Reading the interface of a minibinder for dephospho-CoA kinase

The starting design was a 92-residue helical minibinder set against bacterial dephospho-CoA kinase. All structures and binding changes described here were computational predictions, and none was confirmed by measurement.

Target sequence: MEIGMKRPVLVGITGGLASGKSTVSRFWATTMDLPRIDIDEVCRQLLAKDMPGWHALRSLLPGTFFTAQGDLDRRRLRTALFVDDELRRQINGLVHPLAQDRLWTLVDRLAESMVLVDIPLLYEAGWQDRFDHHVVVYANRAACCRRLIARDRITPEEAVRSLAVQMPLAEKALLAGHVIDNSGCWLFARLQVMHLARLLAPVSSLTIVLQESP

Starting binder: MKKKKRKRGKKWSKKILELLSEKIMKVIKILIKAAKEGKITIDEAMEEFRKIYDKLEELVDDLPDEEDIIKVVELFMKNQTEKLKLKYANKK

Structure prediction before any mutation:
Amino acid sequence: MEIGMKRPVLVGITGGLASGKSTVSRFWATTMDLPRIDIDEVCRQLLAKDMPGWHALRSLLPGTFFTAQGDLDRRRLRTALFVDDELRRQINGLVHPLAQDRLWTLVDRLAESMVLVDIPLLYEAGWQDRFDHHVVVYANRAACCRRLIARDRITPEEAVRSLAVQMPLAEKALLAGHVIDNSGCWLFARLQVMHLARLLAPVSSLTIVLQESP
Amino acid sequence: MKKKKRKRGKKWSKKILELLSEKIMKVIKILIKAAKEGKITIDEAMEEFRKIYDKLEELVDDLPDEEDIIKVVELFMKNQTEKLKLKYANKK
Repeated sequence: MEIGMKRPVLVGITGGLASGKSTVSRFWATTMDLPRIDIDEVCRQLLAKDMPGWHALRSLLPGTFFTAQGDLDRRRLRTALFVDDELRRQINGLVHPLAQDRLWTLVDRLAESMVLVDIPLLYEAGWQDRFDHHVVVYANRAACCRRLIARDRITPEEAVRSLAVQMPLAEKALLAGHVIDNSGCWLFARLQVMHLARLLAPVSSLTIVLQESP
Repeated sequence: MKKKKRKRGKKWSKKILELLSEKIMKVIKILIKAAKEGKITIDEAMEEFRKIYDKLEELVDDLPDEEDIIKVVELFMKNQTEKLKLKYANKK
């Protein structure tokens, strides 16, 4: 059935390492009762044994990246990708098209008028034109470093290196259609989410958002 | 000890939350626009934004009445919005 246009409004939510992107996107989805697609989880599912991403990587990578049971050794892969830009580019070139196809399949199954897509590397992958809106969850460098150190239990030096691997968060914010500042207290981020949720909601959903009978 | 008692998770009404949401987003929009025009960096814009919010929180922290909180939020945020528009105005 291709006559009607039932495609939901797609909101891409991105940010930097430890900027709080996932916390913001989960709050938004929960508060507004919206579906949320996590691209990292989509990628993880694609890399499960016998899934398309797994087959693609099995053709590319030596057997040392796989366990005796045939599963991808994700820790070993992550370590290799951290230090090898060319390998990272090759793997992304194989996995990104698969993740995109999976995203569209998931979106096609949705009845809702809007969906949030949590996607850390939105701009790095060049996916900005696939979304109707894109939102950057910003946090200042000090906040990101503190959060990354605490989350991953790494040294400050390791945190700085991890942040340097991605496009600078300030650059992402300049490209964004909307920015949420998550440098401060959580209430402040929630207020920004509340505003954007109303601003970006499709017109037909306004009745649902305003509706609350006694 | 003389320190401002911070109300633990002060439960602002839906009316106040919606007002705050609207007013702070006007400020962030102006600052992001100025950053995209190269007048300040994103980091500077977001620091200025945070300072405005921190000051607002300080101003309303001790107010017991919802009506007083609304008046302070409206006046302070209007003044900040106008100040920022003038500071970063690009008139032709």

Along the binder's first helix, L17, L20, S21, I24 and M25 lay against the target helix bearing F188, L191, Q192 and H195. Farther along, binder I32 met target V179, and binder K36 hydrogen-bonded to the backbone of target A176. From the second helix, I42, D43 and M46 gathered around target Y138, while F49 and Y53 leaned on target F188. Each mutant carried swaps in the template, meaning the best binder so far.

For the first mutant, D43->E/M46->S/Y53->F, association with the target was predicted to be favored over the starting design. E43 gave up a hydrogen bond to target Y138, but the small S46 stayed against that ring and formed hydrogen bonds with target D181 and S183. F53, lacking tyrosine's hydroxyl, contacted target L187 and L191 as well as F188. Both gains made chemical sense, though neither could be credited alone. This mutant became the template.

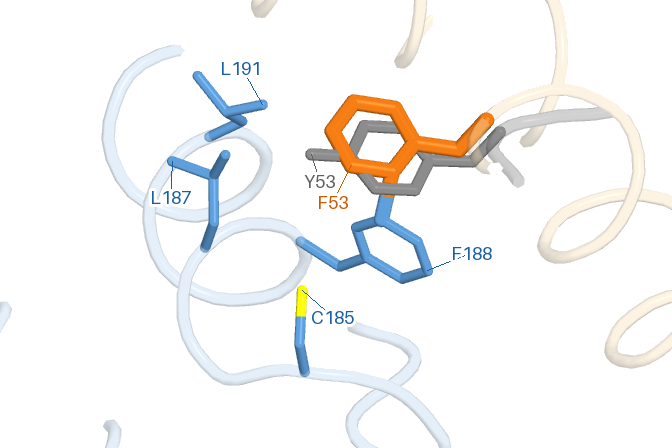
Y53->F beside target C185, L187, F188 and L191, with the old side chain gray, the new one orange and target residues blue. Each close-up shows one of several predicted models, with close polar atoms joined by dashes; the text goes by what most predictions agree on, which may be fewer bonds.

In the modelled complex, W12->Y/E58->D was an affinity-enhancing change. The smaller ring at binder loop position 12 still rested on target L187, and position 58 had no lasting target contact before or after. Elsewhere, binder I28 gained target F188 and binder F49 lost target Q192. These shifts offered no clear explanation, but both swaps were carried forward.

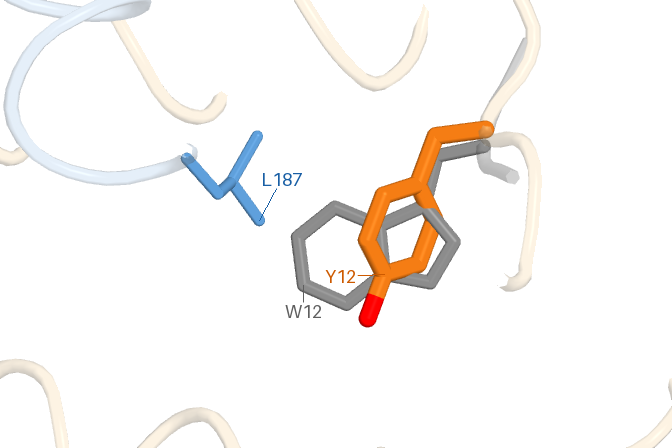
W12->Y beside target L187.

E18->D/E57->V neither helped nor hurt predicted binding. D18 formed a salt bridge with target R198, which E18 had only grazed, while V57 lost a faint contact with target C185 and L187. An attractive charge pair may earn little at an interface's edge, where water competes for it. The template stayed.

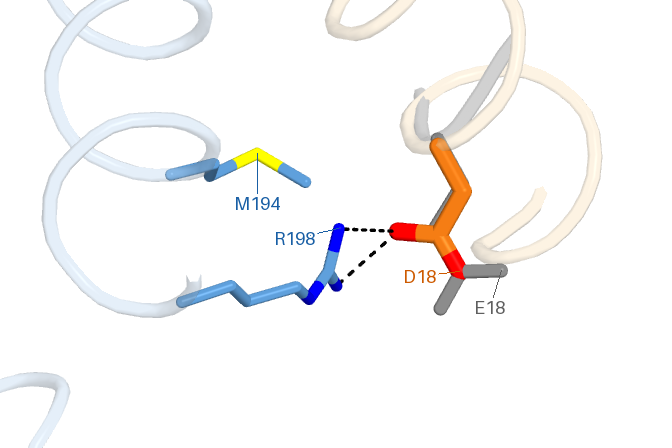
E18->D near target M194 and R198.

L17->E/M25->K sharply reduced predicted binding, and the mutant could not be placed reliably on the target. Binder L17 had covered target L191 and M194, and binder M25 had lain against target Q192, H195 and L196. Charges are costly to bury against largely nonpolar surfaces, so either swap could have been responsible.

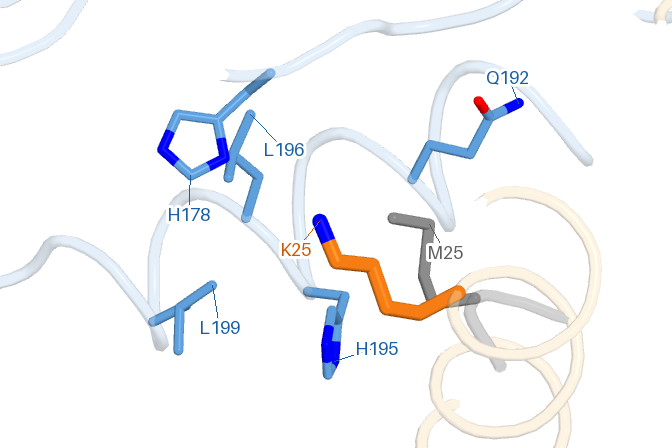
M25->K near target H178, Q192, H195, L196 and L199.

With L17->I/I24->M applied, binding was expected to be greatly reduced. Yet I17 still met target L191 and M194, and M24 still met target F188. Binder I28 lost F188, while binder F49 regained target Q192. The contacts did not explain so large a drop, although side chains of similar greasiness can differ considerably in fit.

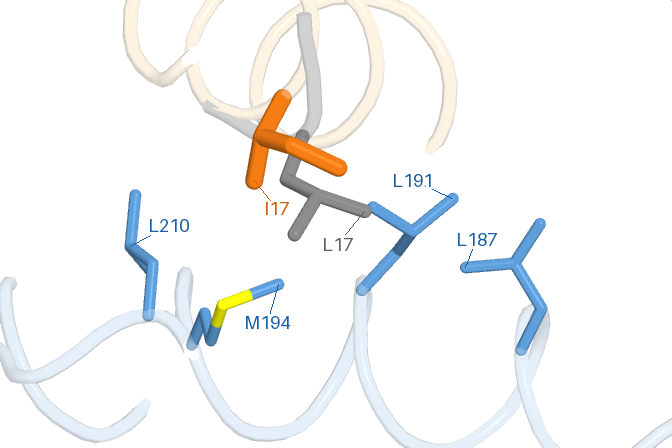
L17->I among target L187, L191, M194 and L210.

For E18->Y/I32->Q/R50->Q, modelled association was disfavored relative to the template. Y18 settled against target R198, and Q32 kept the contact with target V179, though now with a polar side chain. Binder R50 had lain along target S183 and F188, whereas the shorter Q50 only skimmed target D181, S183 and G184. Binder I28 also lost F188. Thinner coverage of that ring was one plausible cost.

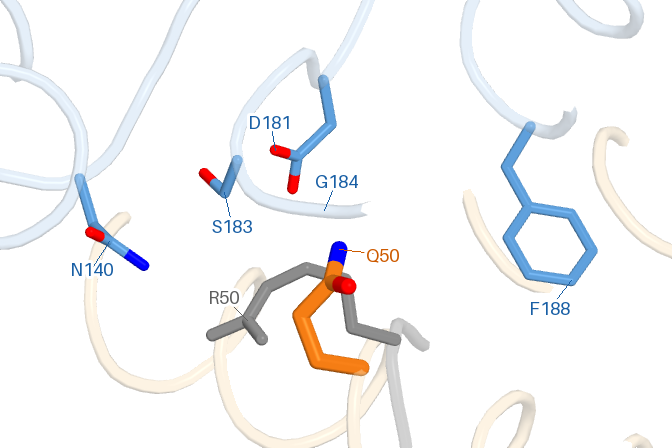
R50->Q near target N140, D181, S183, G184 and F188.

I24->L/K36->R was predicted to be affinity-reducing. L24 contacted target L191 in place of F188, and binder I28 lost target F188 and Q192. R36 kept the hydrogen bond to the target's A176 backbone and traded side-chain packing against L174 for a bond to its backbone. The extra bond did not rescue the mutant, perhaps because isoleucine's shape suited position 24 better.

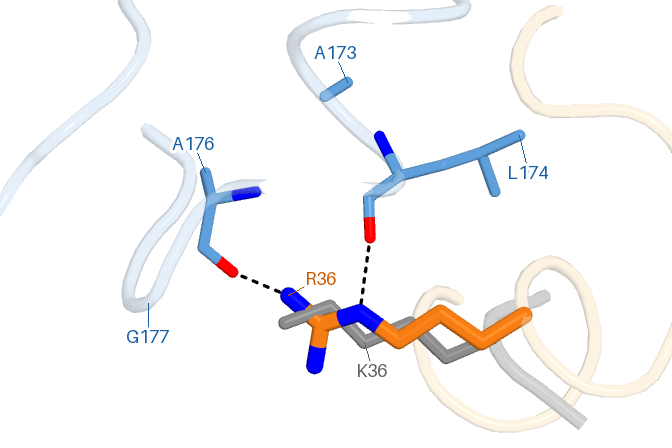
K36->R beside target A173, L174, A176 and G177.

L17->I/E57->L made no real difference to computed binding, and the template was kept. I17 preserved the contacts with target L191 and M194, L57 rested on target L187, and binder I24 added target L191. Since isoleucine at 17 was tolerated here, I24->M became the likelier culprit in the earlier pairing, unless L57 was masking a loss.

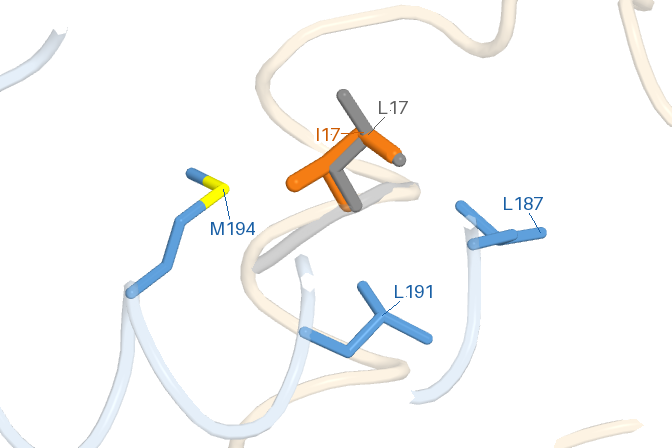
L17->I beside target L187, L191 and M194.

L20->A/I24->K caused a large fall in predicted binding and left no trustworthy model of the complex. Binder L20 had pressed against target L191, and binder I24 against target F188. Shrinking one and charging the other probably spoiled the hydrophobic center of the interface.

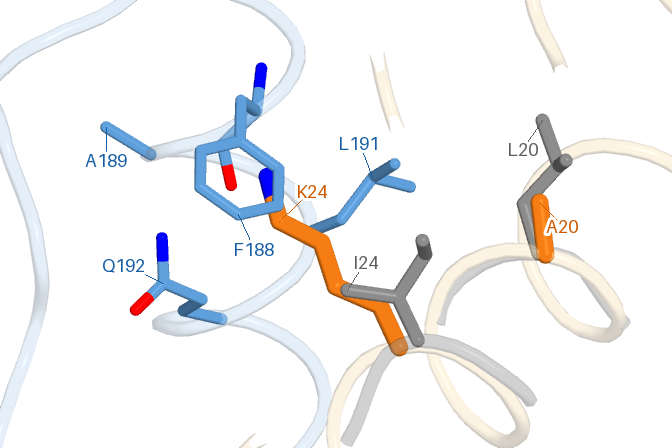
I24->K and L20->A, laid onto the earlier design's pose, near target F188, A189, L191 and Q192.

With E18->K/E43->D/S46->M, binding was presumably reduced, going by the model. D43 recovered its hydrogen bond to target Y138, and M46 contacted target Y138, V179 and D181, but the serine's hydrogen bond to D181 was gone. K18 hovered near the like-charged target R198. The result fitted a preference for serine at 46, though charge repulsion could also have contributed.

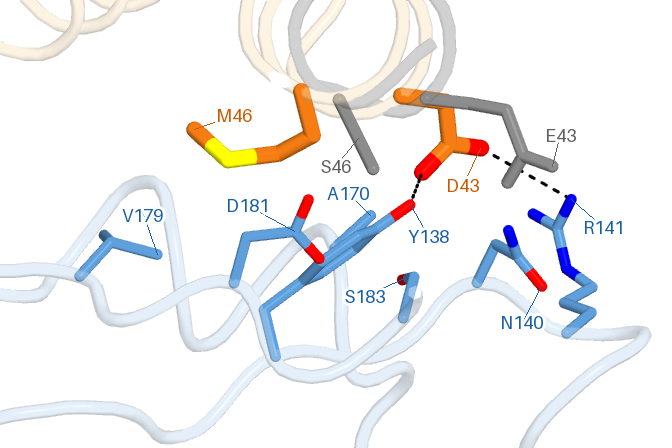
S46->M and E43->D among target Y138, N140, R141, A170, V179, D181 and S183.

For L20->Q/R50->A, association was predicted to be strongly disfavored, and the binder's placement became uncertain. Glutamine put a polar amide where leucine had met target L191, and alanine removed the long side chain that had reached target S183 and F188. Both positions had also been changed in earlier weakened mutants, but never alone.

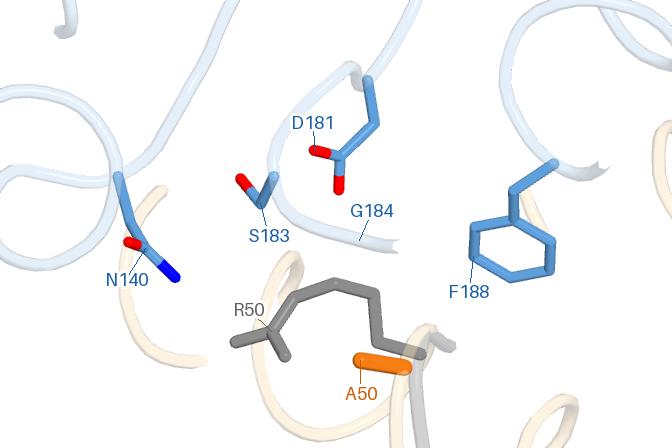
R50->A near target N140, D181, S183, G184 and F188.

I28->S/L86->K came out as affinity-enhancing in the prediction. S28 gave up the isoleucine's contacts with target F188 and Q192, while position 86, on the binder's third helix, made no persistent target contact in either form. Binder I24 gained target L191, and binder F49 regained target Q192. Less bulk at 28 may have let its neighbors settle, though an indirect effect of K86 was also possible. Evidently I28's contacts were dispensable, making their loss a doubtful explanation for earlier declines. This mutant became the template.

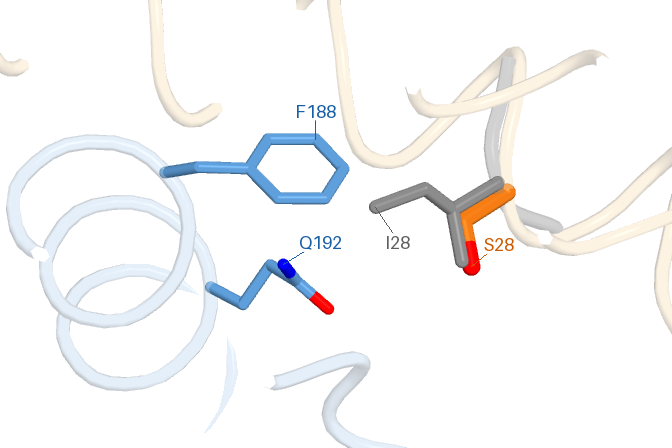
I28->S beside target F188 and Q192.

Y12->S/F53->Y left predicted binding about where it was, so the template stood. Both binder positions lost contact with target L187, while Y53 retained target F188 and L191. This suggested that covering L187 mattered little, and that either aromatic ring could serve at 53.

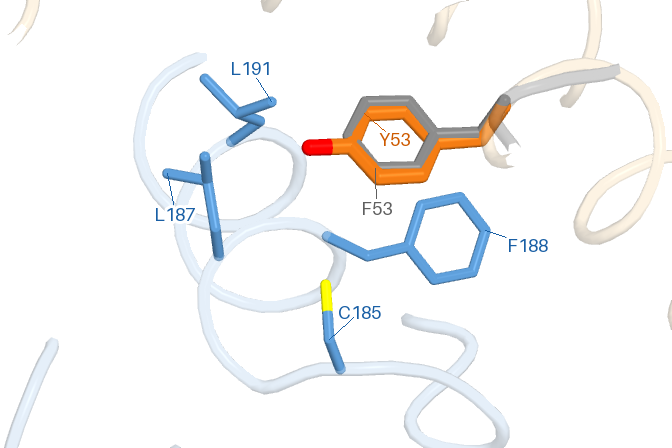
F53->Y beside target C185, L187, F188 and L191.

The computed effect of K36->E/E43->D/F49->Q was to reduce binding severely, with no dependable binding arrangement found. Binder F49 had spanned target D181, F188 and Q192, a surface glutamine would cover poorly. Glutamate at 36 could not donate lysine's hydrogen bond to the target's A176 backbone. D43 had been present in the starting complex, so the other swaps were stronger suspects.

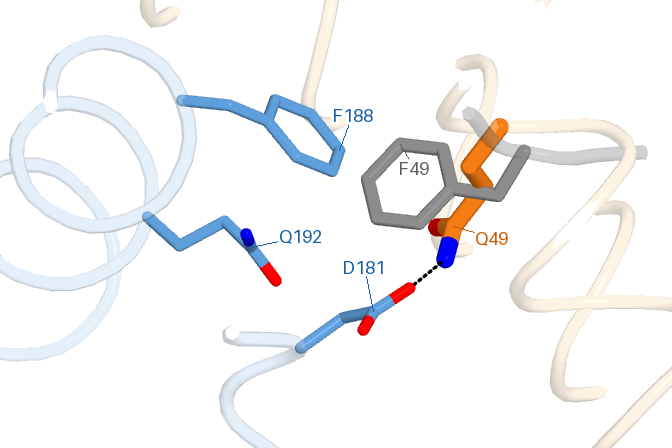
F49->Q beside target D181, F188 and Q192.

With L17->W/E18->A/R50->E applied, binding was expected to be much weaker. W17 spread across target L187, R190, L191 and M194, but binder S21 lost its hydrogen bond to the target's H195 backbone, perhaps displaced by the bulky ring. A18 only brushed target R198. E50 lost target F188 and brought a negative charge near target D181. Broader contact at one position had not made a better interface.

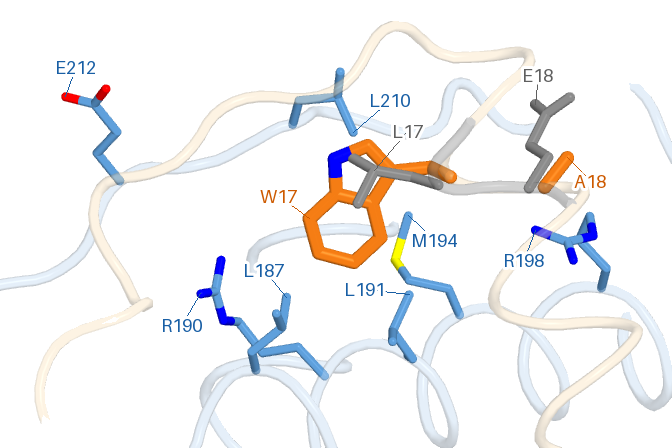
L17->W and E18->A near target L187, R190, L191, M194, R198, L210 and E212.

The best design overall therefore carried W12->Y/I28->S/D43->E/M46->S/Y53->F/E58->D/L86->K. It was predicted to bind far better than the start, with a confidently modelled interface.

Final binder: MKKKKRKRGKKYSKKILELLSEKIMKVSKILIKAAKEGKITIEEASEEFRKIFDKLEDLVDDLPDEEDIIKVVELFMKNQTEKLKKKYANKK

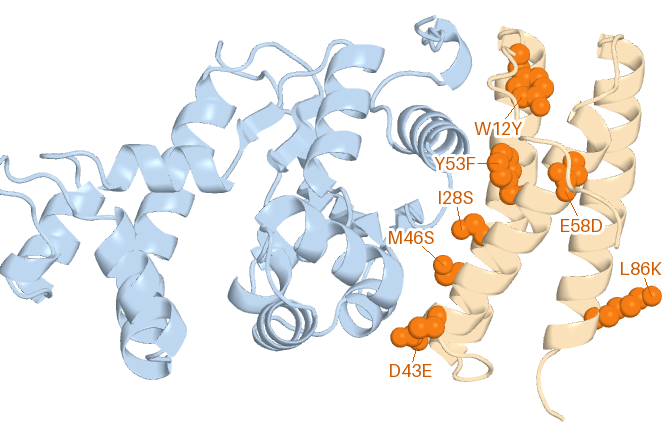
The final complex, with the target pale blue, the binder pale orange and side chains that differ from the start as orange spheres.

Although the swaps were never tested singly, the predictions favored a close hydrophobic fit around target F188 and L191. On the binder, that meant leucine or isoleucine at 17, leucine at 20, isoleucine at 24, phenylalanine at 49 and an aromatic ring at 53, flanked by M25 and the long R50. The preferred design also kept I32 on target V179 and I42 on target Y138, used S21 and K36 for hydrogen bonds to the target backbone, and offered serine at 46 to target D181 and S183. Position 28 could be small, and extra contacts from 12, 18 or 57 brought no evident benefit. The predictions argued against charged or polar replacements in the hydrophobic center, reshaping I24, oversizing position 17, and shortening or reversing the charge of R50.